The target was an invasion associated locus B family protein from Alphaproteobacteria.

Target sequence: MSRYWTAMVMLAGLLLGNVEARADVVERNAVGIWSLEAHKKDGAFDYCTVTSQYGGGAEVHFMLTRKLQWSILIKNPKWNWRPESEGTATYWIDSQERRNGRAMALRADVLMVVLADSQELLGEIREGNVMYFEPQGANNFSITLKGTSDALGALMSCLRRHYR

Starting binder sequence: MFDFVSVNSFDDLRRLLAEMARDEDVSLQDLHLLYLIMLFIYTEERSRSRDRDRRDLDRERDEFLRDFRRVFRDRGGDDIDF

All structures and binding outcomes described here were computed, and none was measured.

Relative to the starting binder, the first template, a mutant with glutamate in place of Asp3, leucine in place of Phe4 and phenylalanine in place of Tyr42 was predicted to disfavor complex formation. In the binder's N-terminal loop, Leu4 kept a backbone hydrogen bond to target Arg160 but lost the ring's packing against target Tyr163. Binder Asp30 also lost its bond to Tyr163, while positions 3 and 42 changed little.

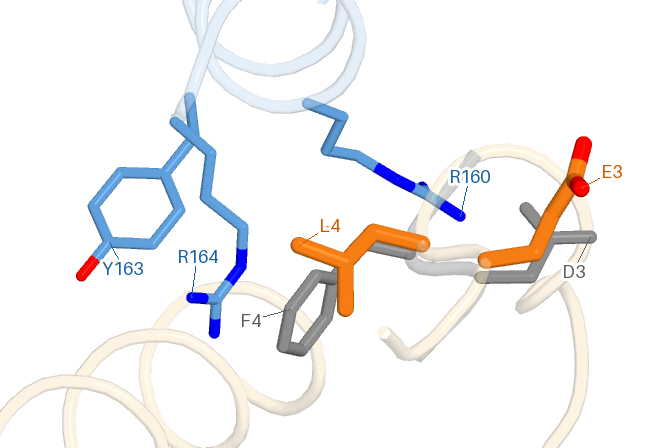
Leucine in place of Phe4 and glutamate in place of Asp3, with old side chains gray, new ones orange and target Arg160, Tyr163 and Arg164 blue. In every panel, a dashed line is a polar contact in that particular model; the text goes by what most predictions agree on, which may be fewer bonds.

Binding was next modelled with aspartate in place of Asn8, tryptophan in place of Gln29 and tyrosine in place of Phe82, and the result was a loss. Asp8 gained a salt bridge with target Arg160, and position 82 had scarcely any contact to lose. In the binder's second helix, Trp29 lacked the glutamine's hydrogen bond to target Tyr163, a possible cost.

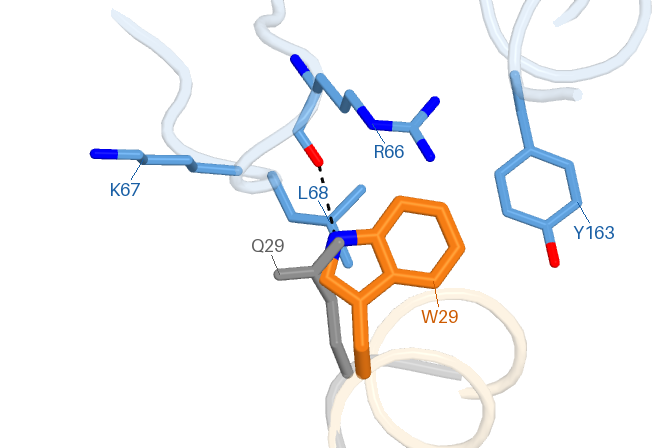
Tryptophan in place of Gln29, beside target Arg66, Lys67, Leu68 and Tyr163.

With phenylalanine in place of Gln29, asparagine in place of His32 and threonine in place of Arg61, predicted affinity fell sharply. The original residues had formed hydrogen bonds to the target: Gln29 to Arg66 and Tyr163, His32 to Asp117, and Arg61 to Gln119. No reliable complex emerged, so the cause could not be located.

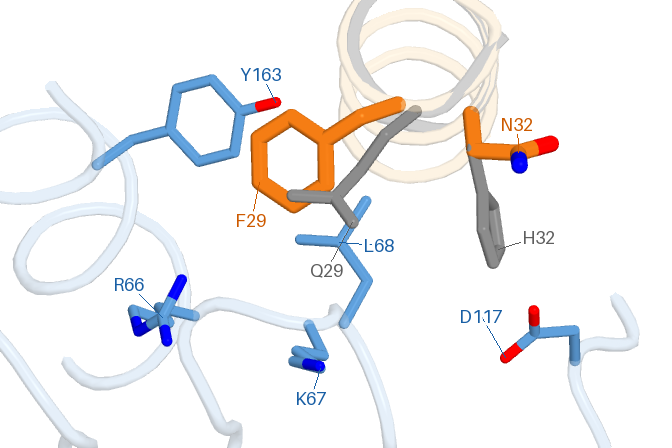
Phenylalanine in place of Gln29 and asparagine in place of His32, overlaid on the template's pose near target Arg66, Leu68, Asp117 and Tyr163.

Methionine in place of Phe2, arginine in place of Phe4 and lysine in place of Leu39 were together predicted to strongly disfavor complex formation. The mutant had no dependable docked arrangement. Positive charges had replaced hydrophobic side chains resting on target Tyr163 and Gln119, which may have contributed.

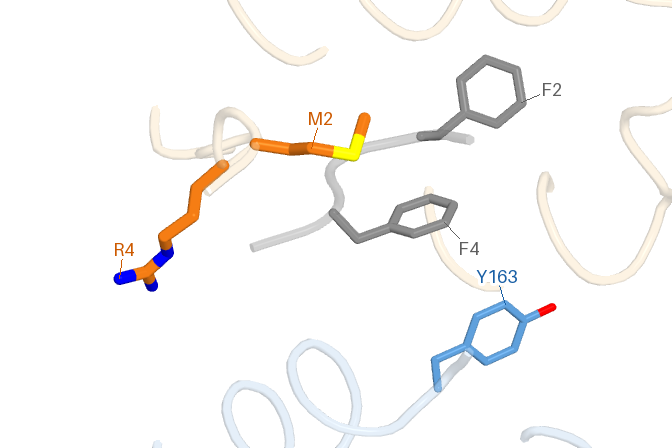
Arginine in place of Phe4 and methionine in place of Phe2, overlaid on the template's pose near target Tyr163.

For tyrosine in place of Phe2, glutamate in place of Phe4 and methionine in place of Ile37, the computed result was a large loss of binding. Met37 retained contact with target Arg160 and added Met156. However, both loop positions let go of the target, and binder Thr43 lost its hydrogen bond to target Arg126.

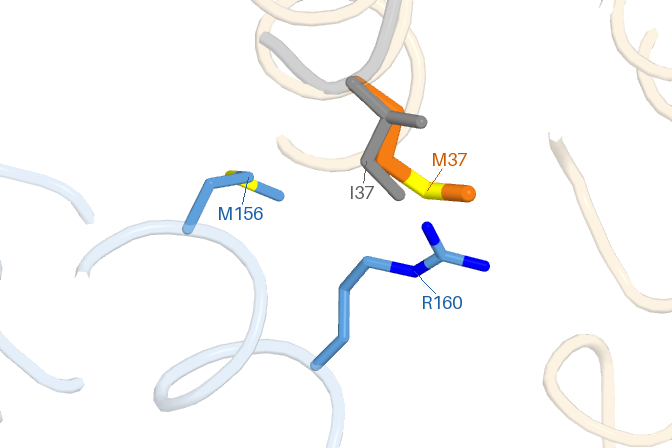
Methionine in place of Ile37, beside target Met156 and Arg160.

The next mutant carried glycine in place of Val7, asparagine in place of Leu36 and phenylalanine in place of Tyr42; expected affinity decreased greatly. Its placement on the target was uncertain. Leu36 had lain against target Leu68, a greasy surface ill suited to an amide, and glycine may have loosened the loop bonded to target Arg160.

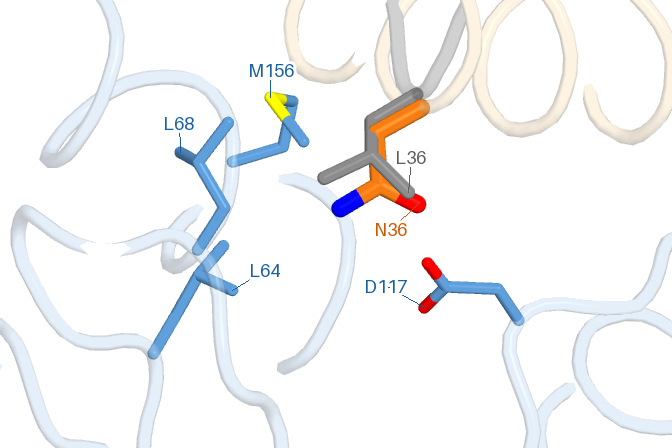
Asparagine in place of Leu36, overlaid on the template's pose near target Leu64, Leu68, Asp117 and Met156.

Tyrosine in place of Phe2, lysine in place of His32 and glutamate in place of Thr43 were predicted to leave complex formation about unchanged, and the template was retained. Hydrogen bonds to target Arg164, Asp117 and Arg126 disappeared, and Glu43 packed broadly but approached the like-charged target Glu127. New links from binder Asn8 to target Arg160 and binder Arg46 to Glu127 may have compensated.

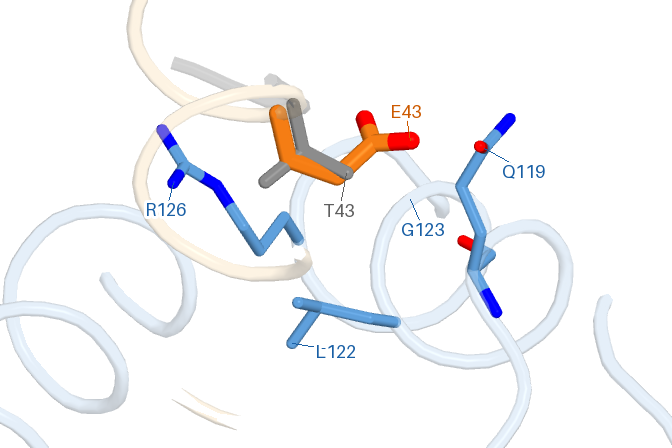
Glutamate in place of Thr43, beside target Gln119, Leu122, Gly123 and Arg126.

Binding was modelled for arginine in place of Tyr35, and the result was a gain. The tyrosine, in the second helix, had only grazed target Asp117, whereas arginine formed a salt bridge with it. This pairing apparently outweighed the loss of a bridge between binder Glu44 and target Arg126. The mutant became the template.

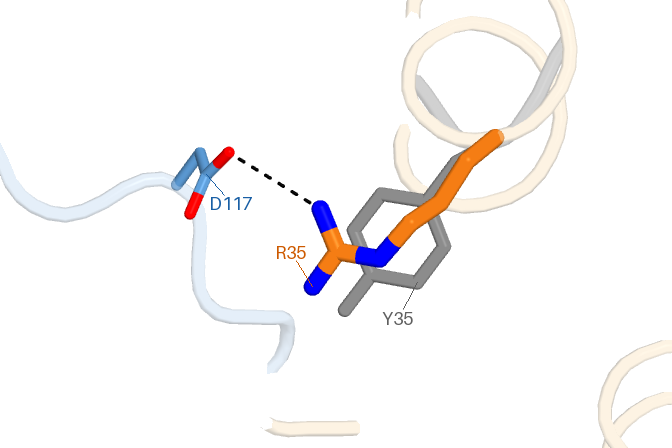
Arginine in place of Tyr35, beside target Asp117.

With arginine in place of Gln29, predicted affinity dropped steeply. Glutamine had hydrogen bonded to target Tyr163 and the backbone of target Arg66. Arginine packed against target Leu68 and Tyr163 but made neither bond and brought positive charge near Arg66. The site therefore appeared to prefer a neutral side chain able to form both bonds.

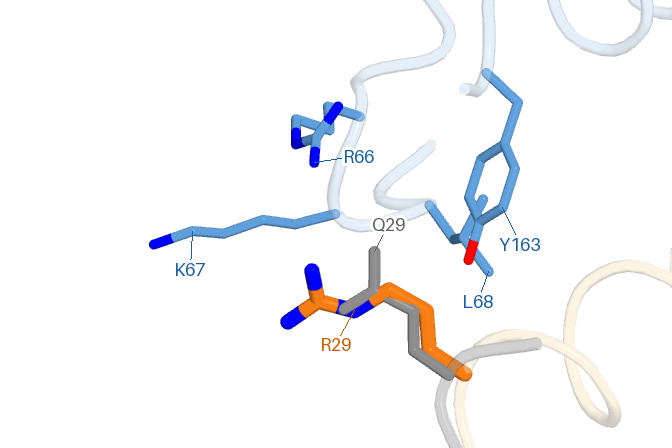
Arginine in place of Gln29, beside target Arg66, Lys67, Leu68 and Tyr163.

Relative to the template, serine in place of Thr43 was predicted to favor complex formation. Serine preserved the hydrogen bond to target Arg126 and contact with Leu122, giving up only Gln119. Binder Phe40 now reached target Trp70, and binder Glu44 lay against Arg126, suggesting that removing a methyl group let the helix settle closer. The substitution was carried forward.

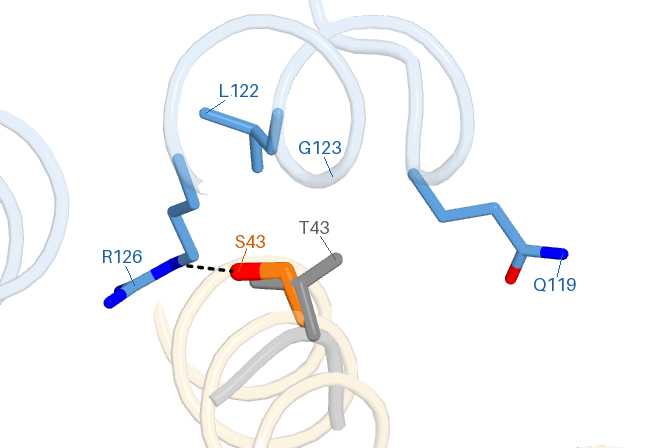
Serine in place of Thr43, beside target Gln119, Leu122, Gly123 and Arg126.

For serine in place of Val5, phenylalanine in place of Leu33 and valine in place of Glu44, modelled binding showed a loss. Position 5 remained marginal. Phe33 added target Met156 and Arg160 to the leucine's partners, Leu68, Leu159 and Tyr163, but Val44 largely withdrew from target Arg126. Binder Ile37, Phe40 and Ser47 each lost a contact, perhaps because the larger ring shifted the helix.

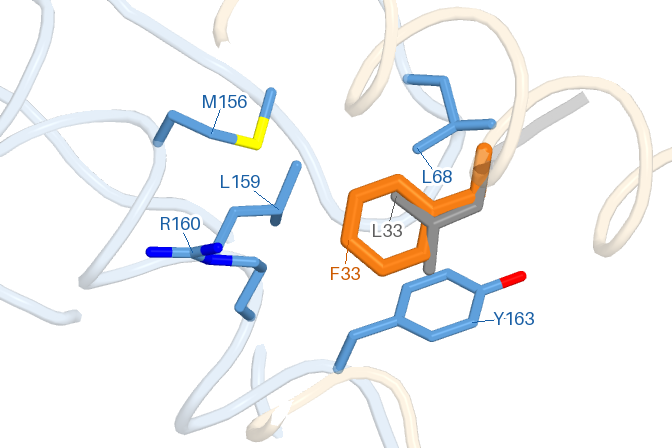
Phenylalanine in place of Leu33, beside target Leu68, Met156, Leu159, Arg160 and Tyr163.

Another mutant had tryptophan in place of Tyr42; computed affinity decreased markedly. Both rings rested on target Gln119, so the local contact did not explain the drop. Elsewhere the loop traded hydrogen bonds, and binder Ile37 and Leu39 parted from target Met156 and Asp117, respectively, possibly displaced by the added bulk.

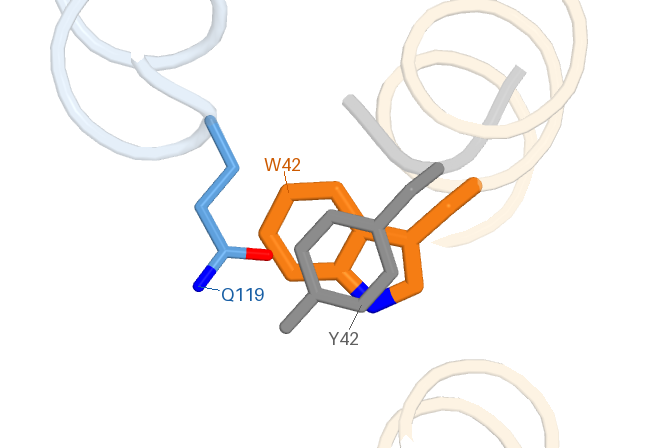
Tryptophan in place of Tyr42, beside target Gln119.

Tyrosine in place of Phe4, histidine in place of Asn8 and phenylalanine in place of Ser43 were predicted to strongly disfavor complex formation. Tyr4 stayed against target Tyr163, but His8 lost the hydrogen bond to target Arg160. Phe43 touched more of the target than serine had, yet had no hydroxyl for target Arg126. The individual effects could not be separated.

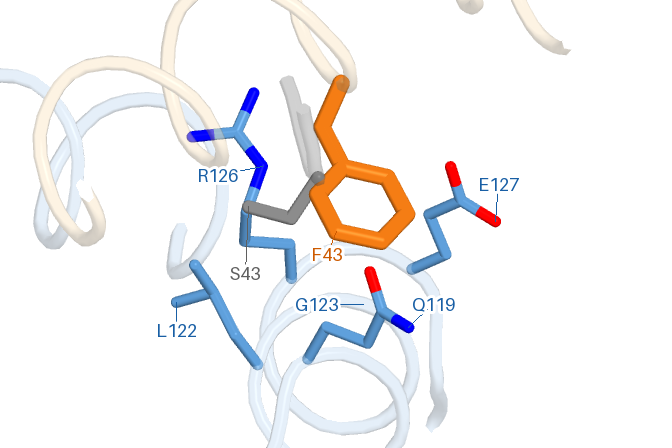
Phenylalanine in place of Ser43, beside target Gln119, Leu122, Gly123, Arg126 and Glu127.

Binding was modelled for leucine in place of Tyr42, and the result was approximate parity. Leucine covered target Gln119 as tyrosine had, suggesting that this contact needed neither a ring nor a hydroxyl. The template kept its tyrosine.

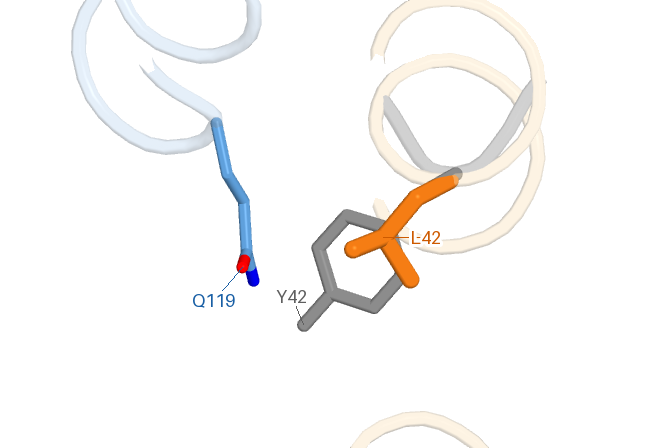
Leucine in place of Tyr42, beside target Gln119.

With valine in place of Phe4, expected affinity fell substantially. Val4 made a backbone hydrogen bond to target Arg160 but did not reach target Tyr163, and binder Phe40 and Ser47 lost contacts farther away. This single substitution supported a role for the aromatic ring in anchoring the loop.

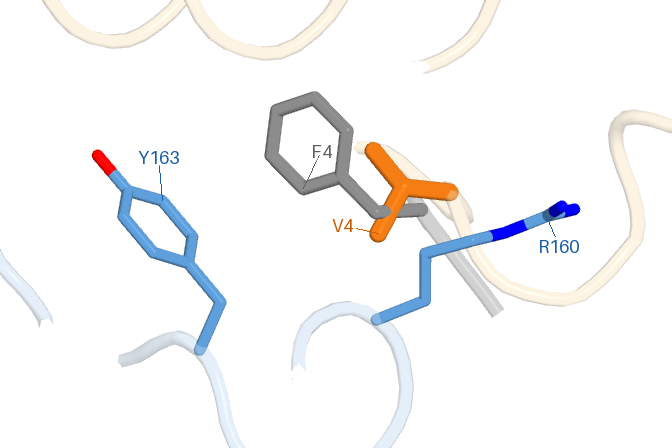
Valine in place of Phe4, beside target Arg160 and Tyr163.

Leucine in place of Val7, alanine in place of Arg61 and aspartate in place of Gly77 were together predicted to favor complex formation. Leu7 kept its backbone hydrogen bond to target Arg160, and binder Phe4 and Val5 regained theirs as Asn8 lost its bond. Ala61, in the third helix, gave up the hydrogen bond to target Gln119, and position 77 made no stable contact before or after. No single substitution could be credited, and all three entered the template.

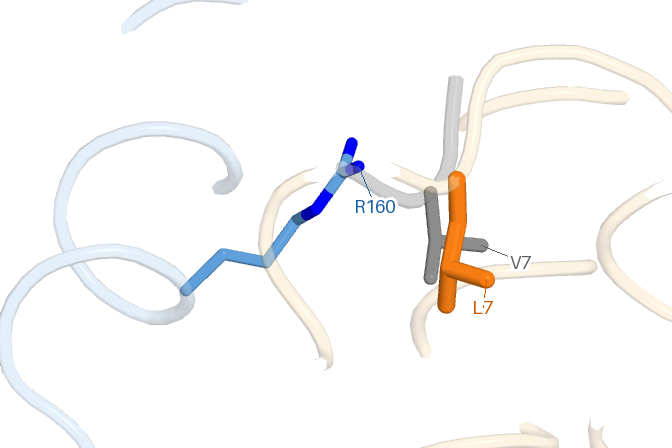
Leucine in place of Val7, beside target Arg160.

For methionine in place of Phe40, the computed result was a large loss of binding. The ring had occupied a hydrophobic pocket formed by target Leu64, Trp70, Leu122, Leu152 and Met156. Methionine kept only the last two of these and lost the backbone hydrogen bond to target Arg126. Its slender, flexible chain probably filled the pocket too poorly.

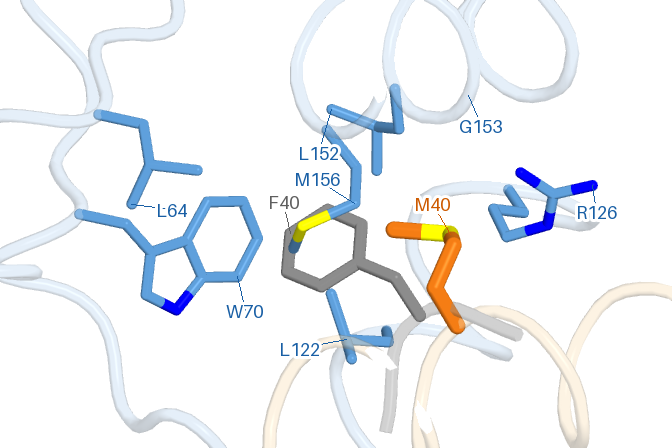
Methionine in place of Phe40, among target Leu64, Trp70, Leu122, Arg126, Leu152 and Met156.

With aspartate in place of Ser43, predicted affinity decreased sharply. Aspartate formed a salt bridge with target Arg126 but sat near the negative target Glu127 and lost contact with Leu122. Repulsion alone seemed insufficient as an explanation, since glutamate had been tolerated here alongside other substitutions. That longer side chain had kept Leu122, whereas this mutant also lost packing at binder Ile37, Leu39 and Phe40.

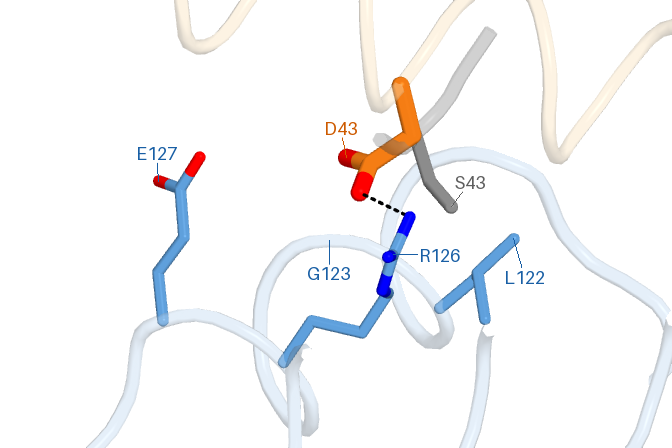
Aspartate in place of Ser43, beside target Leu122, Gly123, Arg126 and Glu127.

The best design carried Leu7, Arg35, Ser43, Ala61 and Asp77. It was predicted to bind far better than the starting binder, with a confidently modelled interface.

Final binder sequence: MFDFVSLNSFDDLRRLLAEMARDEDVSLQDLHLLRLIMLFIYSEERSRSRDRDRRDLDREADEFLRDFRRVFRDRGDDDIDF

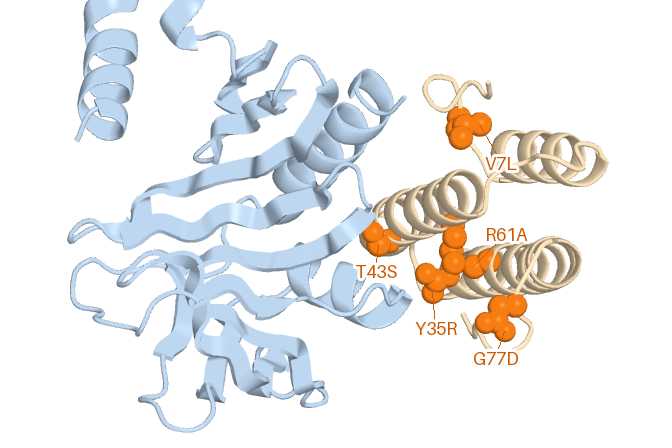
The final complex, with the target pale blue, the binder pale orange and side chains that differ from the start as orange spheres.

Overall, the predictions favored a binder helix with a hydrophobic face: phenylalanine at 40 in the pocket around target Trp70 and Met156, with Leu33, Leu36 and Ile37 covering target Leu68, Leu159 and Met156. Around this face they favored a neutral amide at 29 for target Arg66 and Tyr163, arginine at 35 for target Asp117, and a small hydroxyl side chain at 43 for target Arg126. In the binder's loop, they favored an aromatic ring at 4 against target Tyr163 and backbone bonds from positions 4, 5 and 7 to target Arg160. Position 42 accepted tyrosine or leucine. The clearest substitutions to avoid were valine at 4, arginine at 29, methionine at 40, tryptophan at 42 and aspartate at 43. Added bulk or a new salt bridge was not enough when existing packing or hydrogen bonds were lost along the helix.